# Design review: a nanobody against a four-helix bundle copper-binding protein

## The starting design and how it sat

The target was a bacterial four-helix bundle copper-binding protein, and the binder was a 120-residue nanobody (VHH).

Target sequence: MTTNQFQSCIDACYACAATCDTCASACLKEDDVKMMANCIALDIDCAEICRLAAGFMARGSKLASAICQACADVCEACADECAKHEAQHCKDCAAMCRRCAQECRSMSGGGRGQGQSMQGQQAGIH

Starting design: EVQLVESGGGLVQAGGSLRLSCAASGFTVSTRVMDWYRQAPGKQRVVVASIIGNGMTPYSNSVKGRFTISRDNAKNTVYLQMNSLKPEDTAVYYCAAIDPLDVDLEPDYWGQGTQVTVSS

Here is the predicted structure of the unmutated complex.
Amino acid sequence: MTTNQFQSCIDACYACAATCDTCASACLKEDDVKMMANCIALDIDCAEICRLAAGFMARGSKLASAICQACADVCEACADECAKHEAQHCKDCAAMCRRCAQECRSMSGGGRGQGQSMQGQQAGIH
Amino acid sequence: EVQLVESGGGLVQAGGSLRLSCAASGFTVSTRVMDWYRQAPGKQRVVVASIIGNGMTPYSNSVKGRFTISRDNAKNTVYLQMNSLKPEDTAVYYCAAIDPLDVDLEPDYWGQGTQVTVSS
């Protein structure tokens, strides 16, 4: 197994972390920062877990799947919050977070021990 | 009216290069997720490269390092530079535009497609 089979997910996670940090910074410059508070908090959380997930995958950690499941959950929450705002940096962040979540879901075992009977192709018989 | 027009496809030998263009009208490419998809004969259409509004460019593993997506905002055009082409890259290539707020990132606009054929 080559480490490059995870490279698209690694790249997505680092891109997502950078996007979320940029979005948090841009939110702090909005006229009504109070309105952006939840977005900022989730951006920070998302950036941190994405960097962590990318590192696990880059090292080939046996625990990468577990971290990617949590990363996908956080990315989806961040995307949902960012999508509530009209600023372009929030829209871009939402899109990047959803793309990262898709990669992390695929990496974290679309179908084995997740209870999904149709893993990619094969039913998730654990 | 939204329109996406691809160009630059053709026949090329393995190891060769092509540059695809996608000229957009009716919207600004930097406000959307712009994707290149491909559909090989008898296969489903799959994404190979994306460019997000903020300039981030995720790639599929099958093309990473060989293909480069880019954007020229002044020309409202997205490009796909394809290097080190393989017969497996033979497909119809589609430009697609995606609302960044779409929870599934499903394209809402498609180009007509441009054929790329890589001979061995």

All structures and outcomes here came from computational prediction of the interface, and none from an assay. Residues are numbered sequentially along each chain, without an antibody numbering scheme.

The starting design lay across the target's helices. In CDR3, P100, L101, V103 and L105 covered a patch formed by target A83, K91, A95, R98 and R99. In CDR2, I52, N54 and M56 met target A15, T19, D92 and M96. Target R99 also made a hydrogen bond with binder S50 and a salt bridge with D35 of CDR1. From the framework, N61 hydrogen-bonded to the backbone of target Q5 and S8, and K64 paired with target D11.

## CDR3 and CDR2 along the target's arginine-bearing helix

The first variant, V103K, replaced a CDR3 valine that rested against target R98. With V103K in place, the binder outperformed the starting design in the prediction and became the running best. The lysine still lay against R98, and the pose shifted. A flexible, charged chain may suit this polar spot near target D80, but no new salt bridge appeared, so the contacts did not explain the gain.

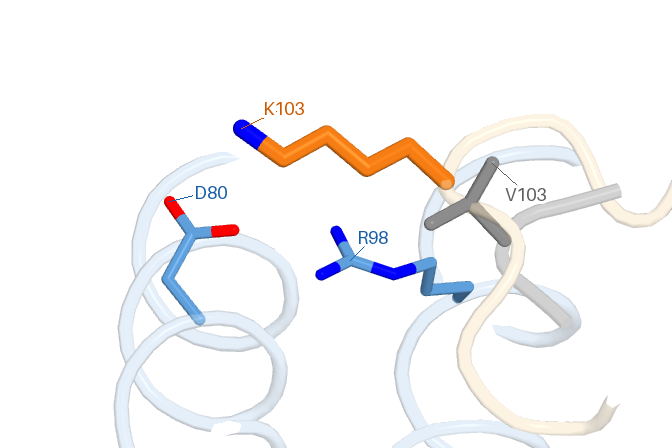
V103K beside target D80 and R98, with the old side chain in gray, the new one in orange and target residues in blue. In every panel, a dashed line is a polar contact in that particular model; some don't hold up in repeat predictions, and the text doesn't count them.

L105D put an aspartate where a CDR3 leucine touched target A95, R98 and R99. This mutation was predicted to be highly detrimental to binding. The complex could not be modelled with confidence. Although an acid beside two arginines looks attractive, the leucine probably served to cover the alanine and the arginines' hydrocarbon stems, which a short, charged side chain does poorly.

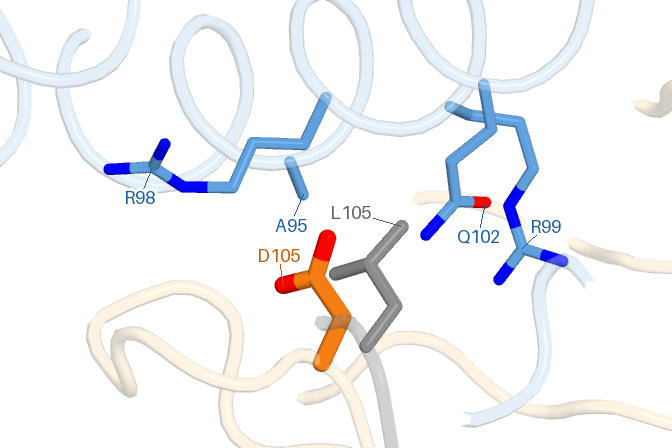
L105D laid onto the earlier design's pose, with target A95, R98, R99 and Q102.

In CDR2, I52F changed an isoleucine that contacted target D92. Under I52F, the modelled interface became stronger, and the mutation was carried forward with V103K. The phenylalanine reached target A95, M96 and R99, while binder N61 lost its hydrogen bond to target Q5. The ring likely found better nonpolar partners in alanine and methionine than the isoleucine had in an aspartate.

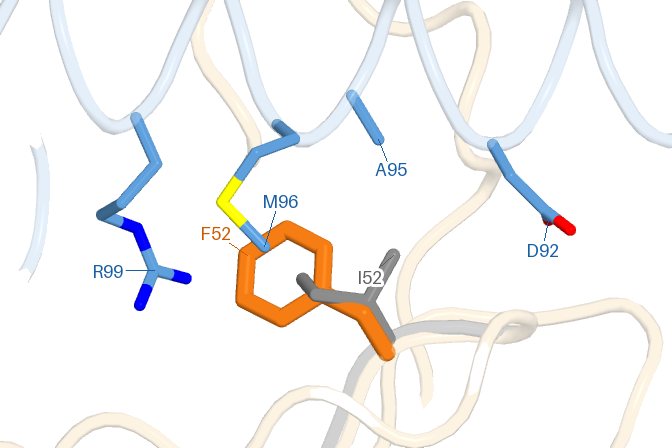
I52F with target D92, A95, M96 and R99.

K103Y exchanged the lysine lying along target R98 for a tyrosine. With it in place, the binder was predicted to underperform the running best. The tyrosine also touched R98, so the contacts alone gave no reason. Lysine's charge or flexibility may have been what was missed.

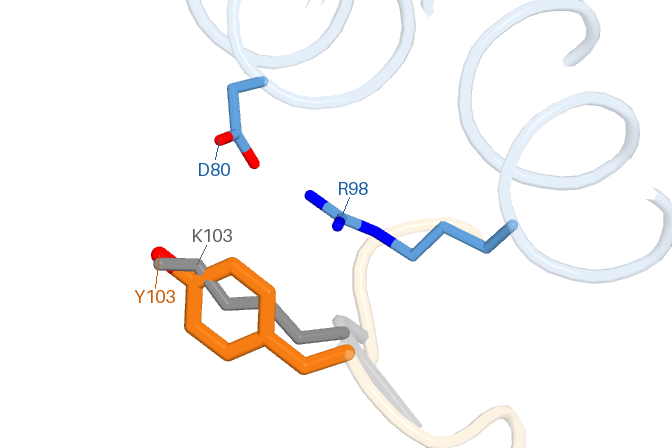
K103Y with target D80 and R98.

L105M substituted methionine for the leucine over target A95, R98 and R99. It was predicted to be about neutral for binding, and the leucine stayed. In a shifted pose, the methionine kept A95 and R98 and traded R99 for target Q102. This suggested that a nonpolar chain of similar size could do the same job.

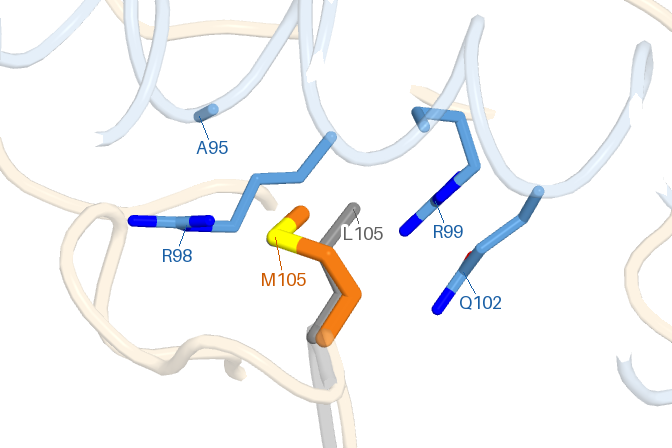
L105M with target A95, R98, R99 and Q102.

N54L replaced a CDR2 asparagine that hydrogen-bonded to target T19 and met target D92 through both packing and a backbone hydrogen bond. The computed interface became neither stronger nor weaker, and N54 was retained. The leucine lost T19, kept both D92 interactions and added target Q88 and H89. As the pose moved, binder F52 and G53 picked up contacts with D92, but F52 left target R99 and binder M56 left target A15. The gains and losses plausibly cancelled.

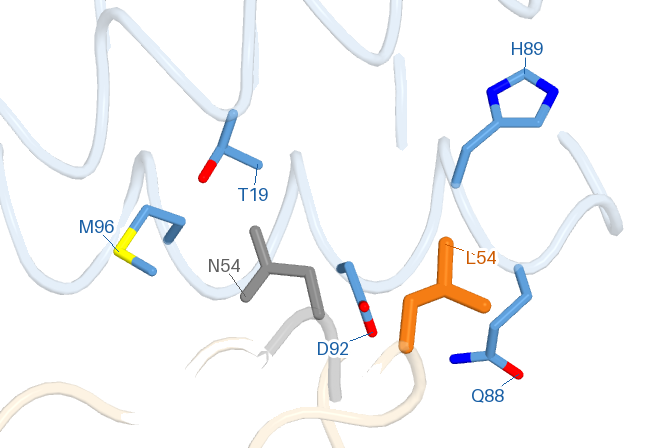
N54L with target T19, Q88, H89, D92 and M96.

## The CDR3 loop

L105K placed a lysine at the leucine's site against target A95, R98 and R99. With L105K, the binder fell far below the running best in the prediction. No reliable pose emerged. Repulsion from the arginines may have contributed, but since aspartate also fared badly and methionine was tolerated, the simpler inference was that this site disfavors charge of either sign.

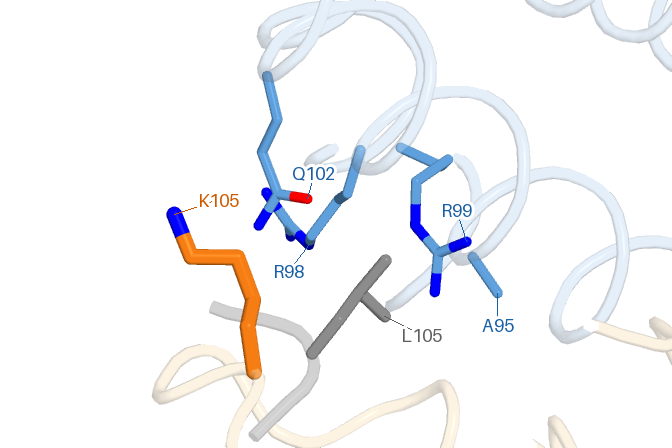
L105K laid onto the earlier design's pose, with target A95, R98, R99 and Q102.

K103W swapped the lysine beside target R98 for tryptophan. Applied to this binder, it was predicted to harm binding severely. The placement of the binder was too uncertain to read contacts from. Taken with the tyrosine variant, the result suggested that rigid rings fit poorly here, and the larger ring more so.

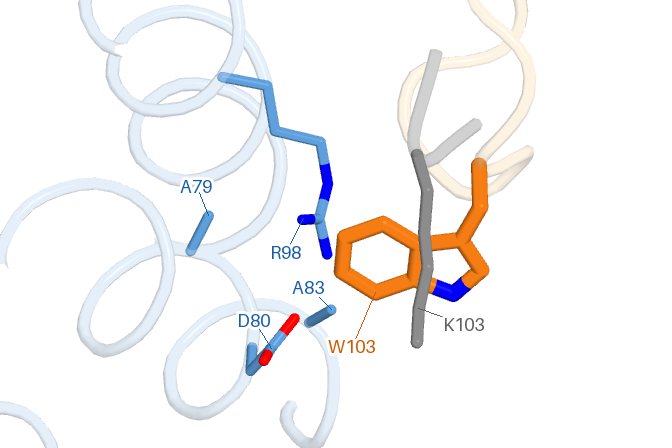
K103W laid onto the earlier design's pose, with target A79, D80, A83 and R98.

D102W altered an aspartate that only grazed target R98. Under this mutation, the predicted interface became much weaker. The pose shifted and the tryptophan likewise made little contact, which left the size of the loss unexplained. The aspartate may have supported the loop's shape or offered longer-range attraction to the arginine.

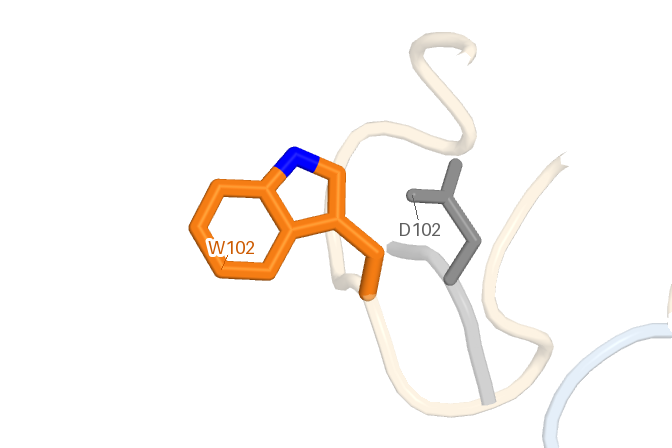
D102W, with no target residue close enough to be drawn.

D104K reversed the charge of a residue whose backbone hydrogen-bonded to target Q102. With D104K in place, the binder roughly matched the running best in the prediction, and the mutation was not kept. The same hydrogen bond persisted, presumably because a main-chain contact depends little on the side chain.

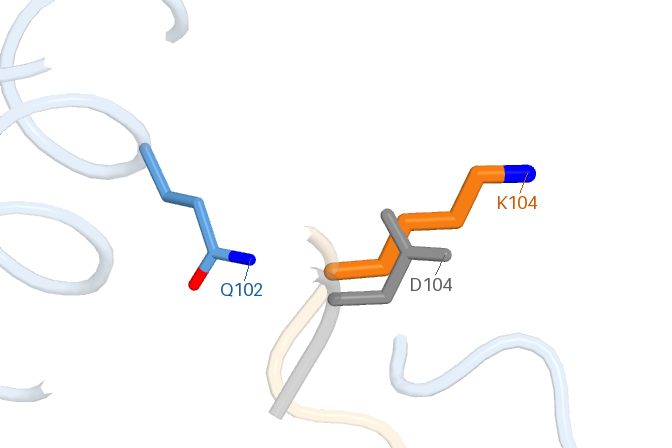
D104K with target Q102.

P100M replaced the proline that sat against target K91. On this background, it was predicted to be strongly detrimental to binding. The variant had no dependable pose. Proline restricts the backbone, so removing it may have loosened CDR3 in this design, though no contacts were available to support that reading.

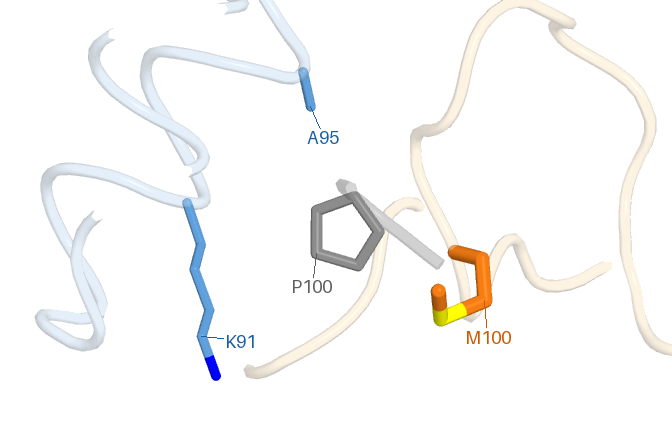
P100M laid onto the earlier design's pose, with target K91 and A95.

## CDR2 around target D92 and R99

G53E added an acidic side chain to a glycine that had only slight contact with target D92. The modelled interface became far weaker. The binder could not be placed confidently. Crowding in the CDR2 turn was a plausible cause, perhaps compounded by repulsion from D92.

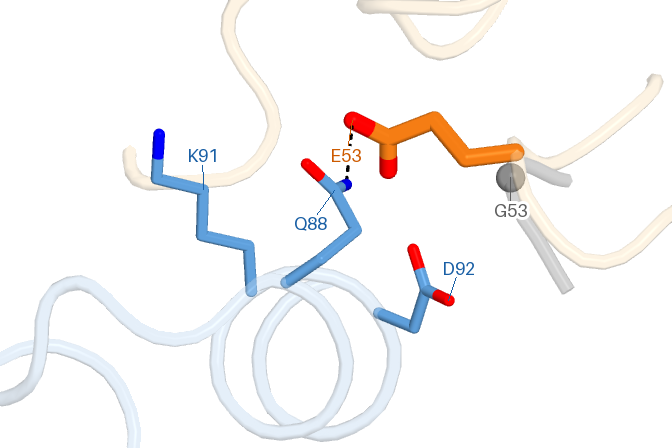
G53E with target Q88, K91 and D92.

P58L changed a proline at the end of CDR2 that scarcely reached target R99. With P58L in place, the binder was predicted to outperform the running best by a wide margin, and the mutation joined I52F/V103K. In a shifted pose, the leucine nestled against target D11, A12 and R99. Binder N61 regained its hydrogen bond to the backbone of target Q5, while binder D35 lost its salt bridge to R99. New packing across two target helices apparently outweighed that loss.

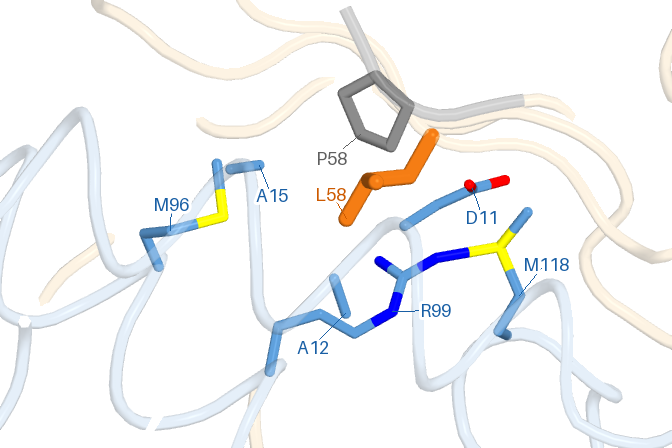
P58L with target D11, A12, A15, M96, R99 and M118.

S50R replaced the serine that hydrogen-bonded to target R99. Applied to the new running best, it was predicted to be detrimental to binding. The arginine pressed against R99, and the hydrogen bond was gone. The pose moved, with binder N54 gaining a backbone hydrogen bond to target D92 and binder N61 losing its bond to target Q5. Putting a like charge where R99 had had a hydrogen-bond partner was the likely cost.

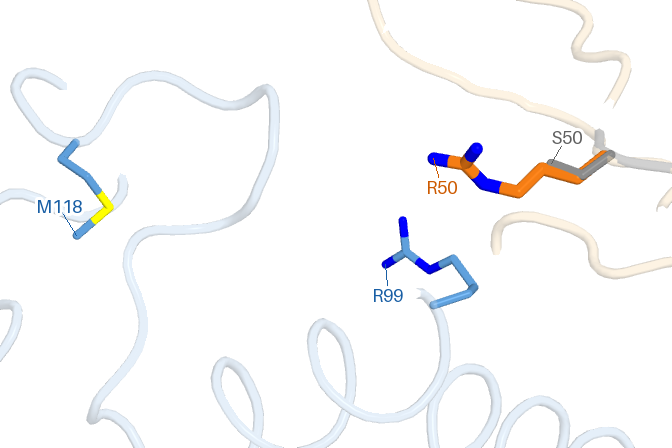
S50R with target R99 and M118.

G53Y put a tyrosine at the glycine bordering target D92. Under G53Y, the computed interface became weaker. The ring touched target Q88 and D92, and binder N61 reached target T3, but binder N54 no longer rested against D92. Since glutamate had also fared badly, this turn probably benefited from glycine's small size or backbone freedom.

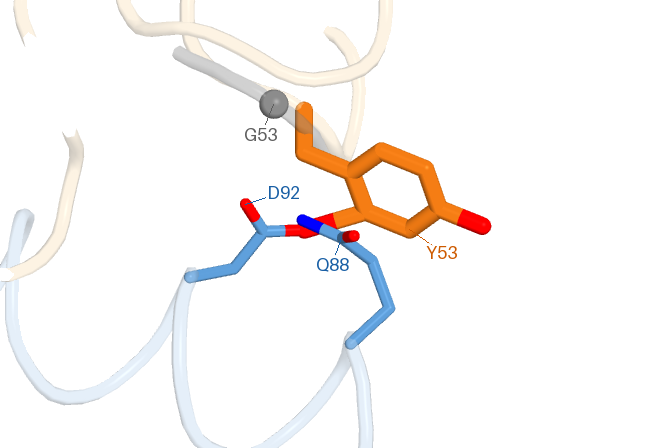
G53Y with target Q88 and D92.

## CDR3 beside target K91

P100M was tried again, now with L58 present and the proline still against target K91. This time the binder about matched the running best in the prediction, and the proline was kept. The methionine contacted both K91 and target A95. The added packing from L58 may have steadied the complex enough to tolerate the change, a reminder that a mutation's effect can depend on its background.

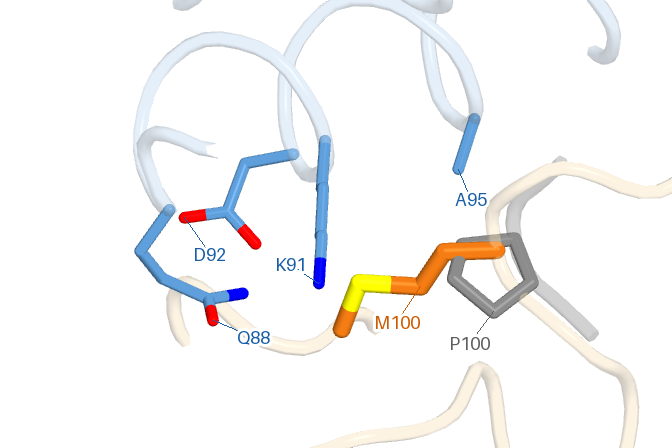
P100M with target Q88, K91, D92 and A95.

## The whole interface

The best design overall was I52F/P58L/V103K. Its interface was modelled with confidence and was predicted to be far better than that of the starting design.

Final design: EVQLVESGGGLVQAGGSLRLSCAASGFTVSTRVMDWYRQAPGKQRVVVASIFGNGMTLYSNSVKGRFTISRDNAKNTVYLQMNSLKPEDTAVYYCAAIDPLDKDLEPDYWGQGTQVTVSS

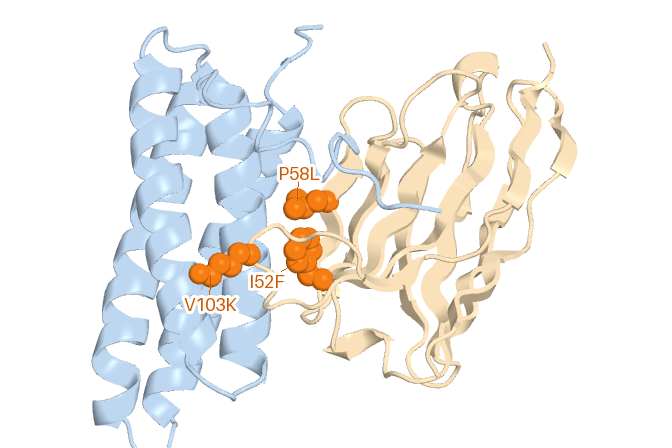
The final complex, with the target in pale blue, the binder in pale orange and the side chains that differ from the start as orange spheres.

The predictions favored nonpolar coverage of the surface around target A95, M96 and R99, extending to A12 on the neighboring helix. On the binder, that meant an aromatic ring at 52, leucine at 58, and leucine or methionine at 105. They also favored a small hydrogen-bonding residue at 50 facing target R99, glycine at 53, and a flexible lysine at 103 beside target R98. Binder positions 54 and 104 each accepted the one substitution tried, without gain, and proline was the safer choice at 100.

The predictions disfavored either charge at binder position 105, arginine at 50, large side chains at 53, aromatic rings at 103 and tryptophan in place of D102. Although this face of the target is rich in charged residues, the largest predicted gain came from fitting a nonpolar side chain among them.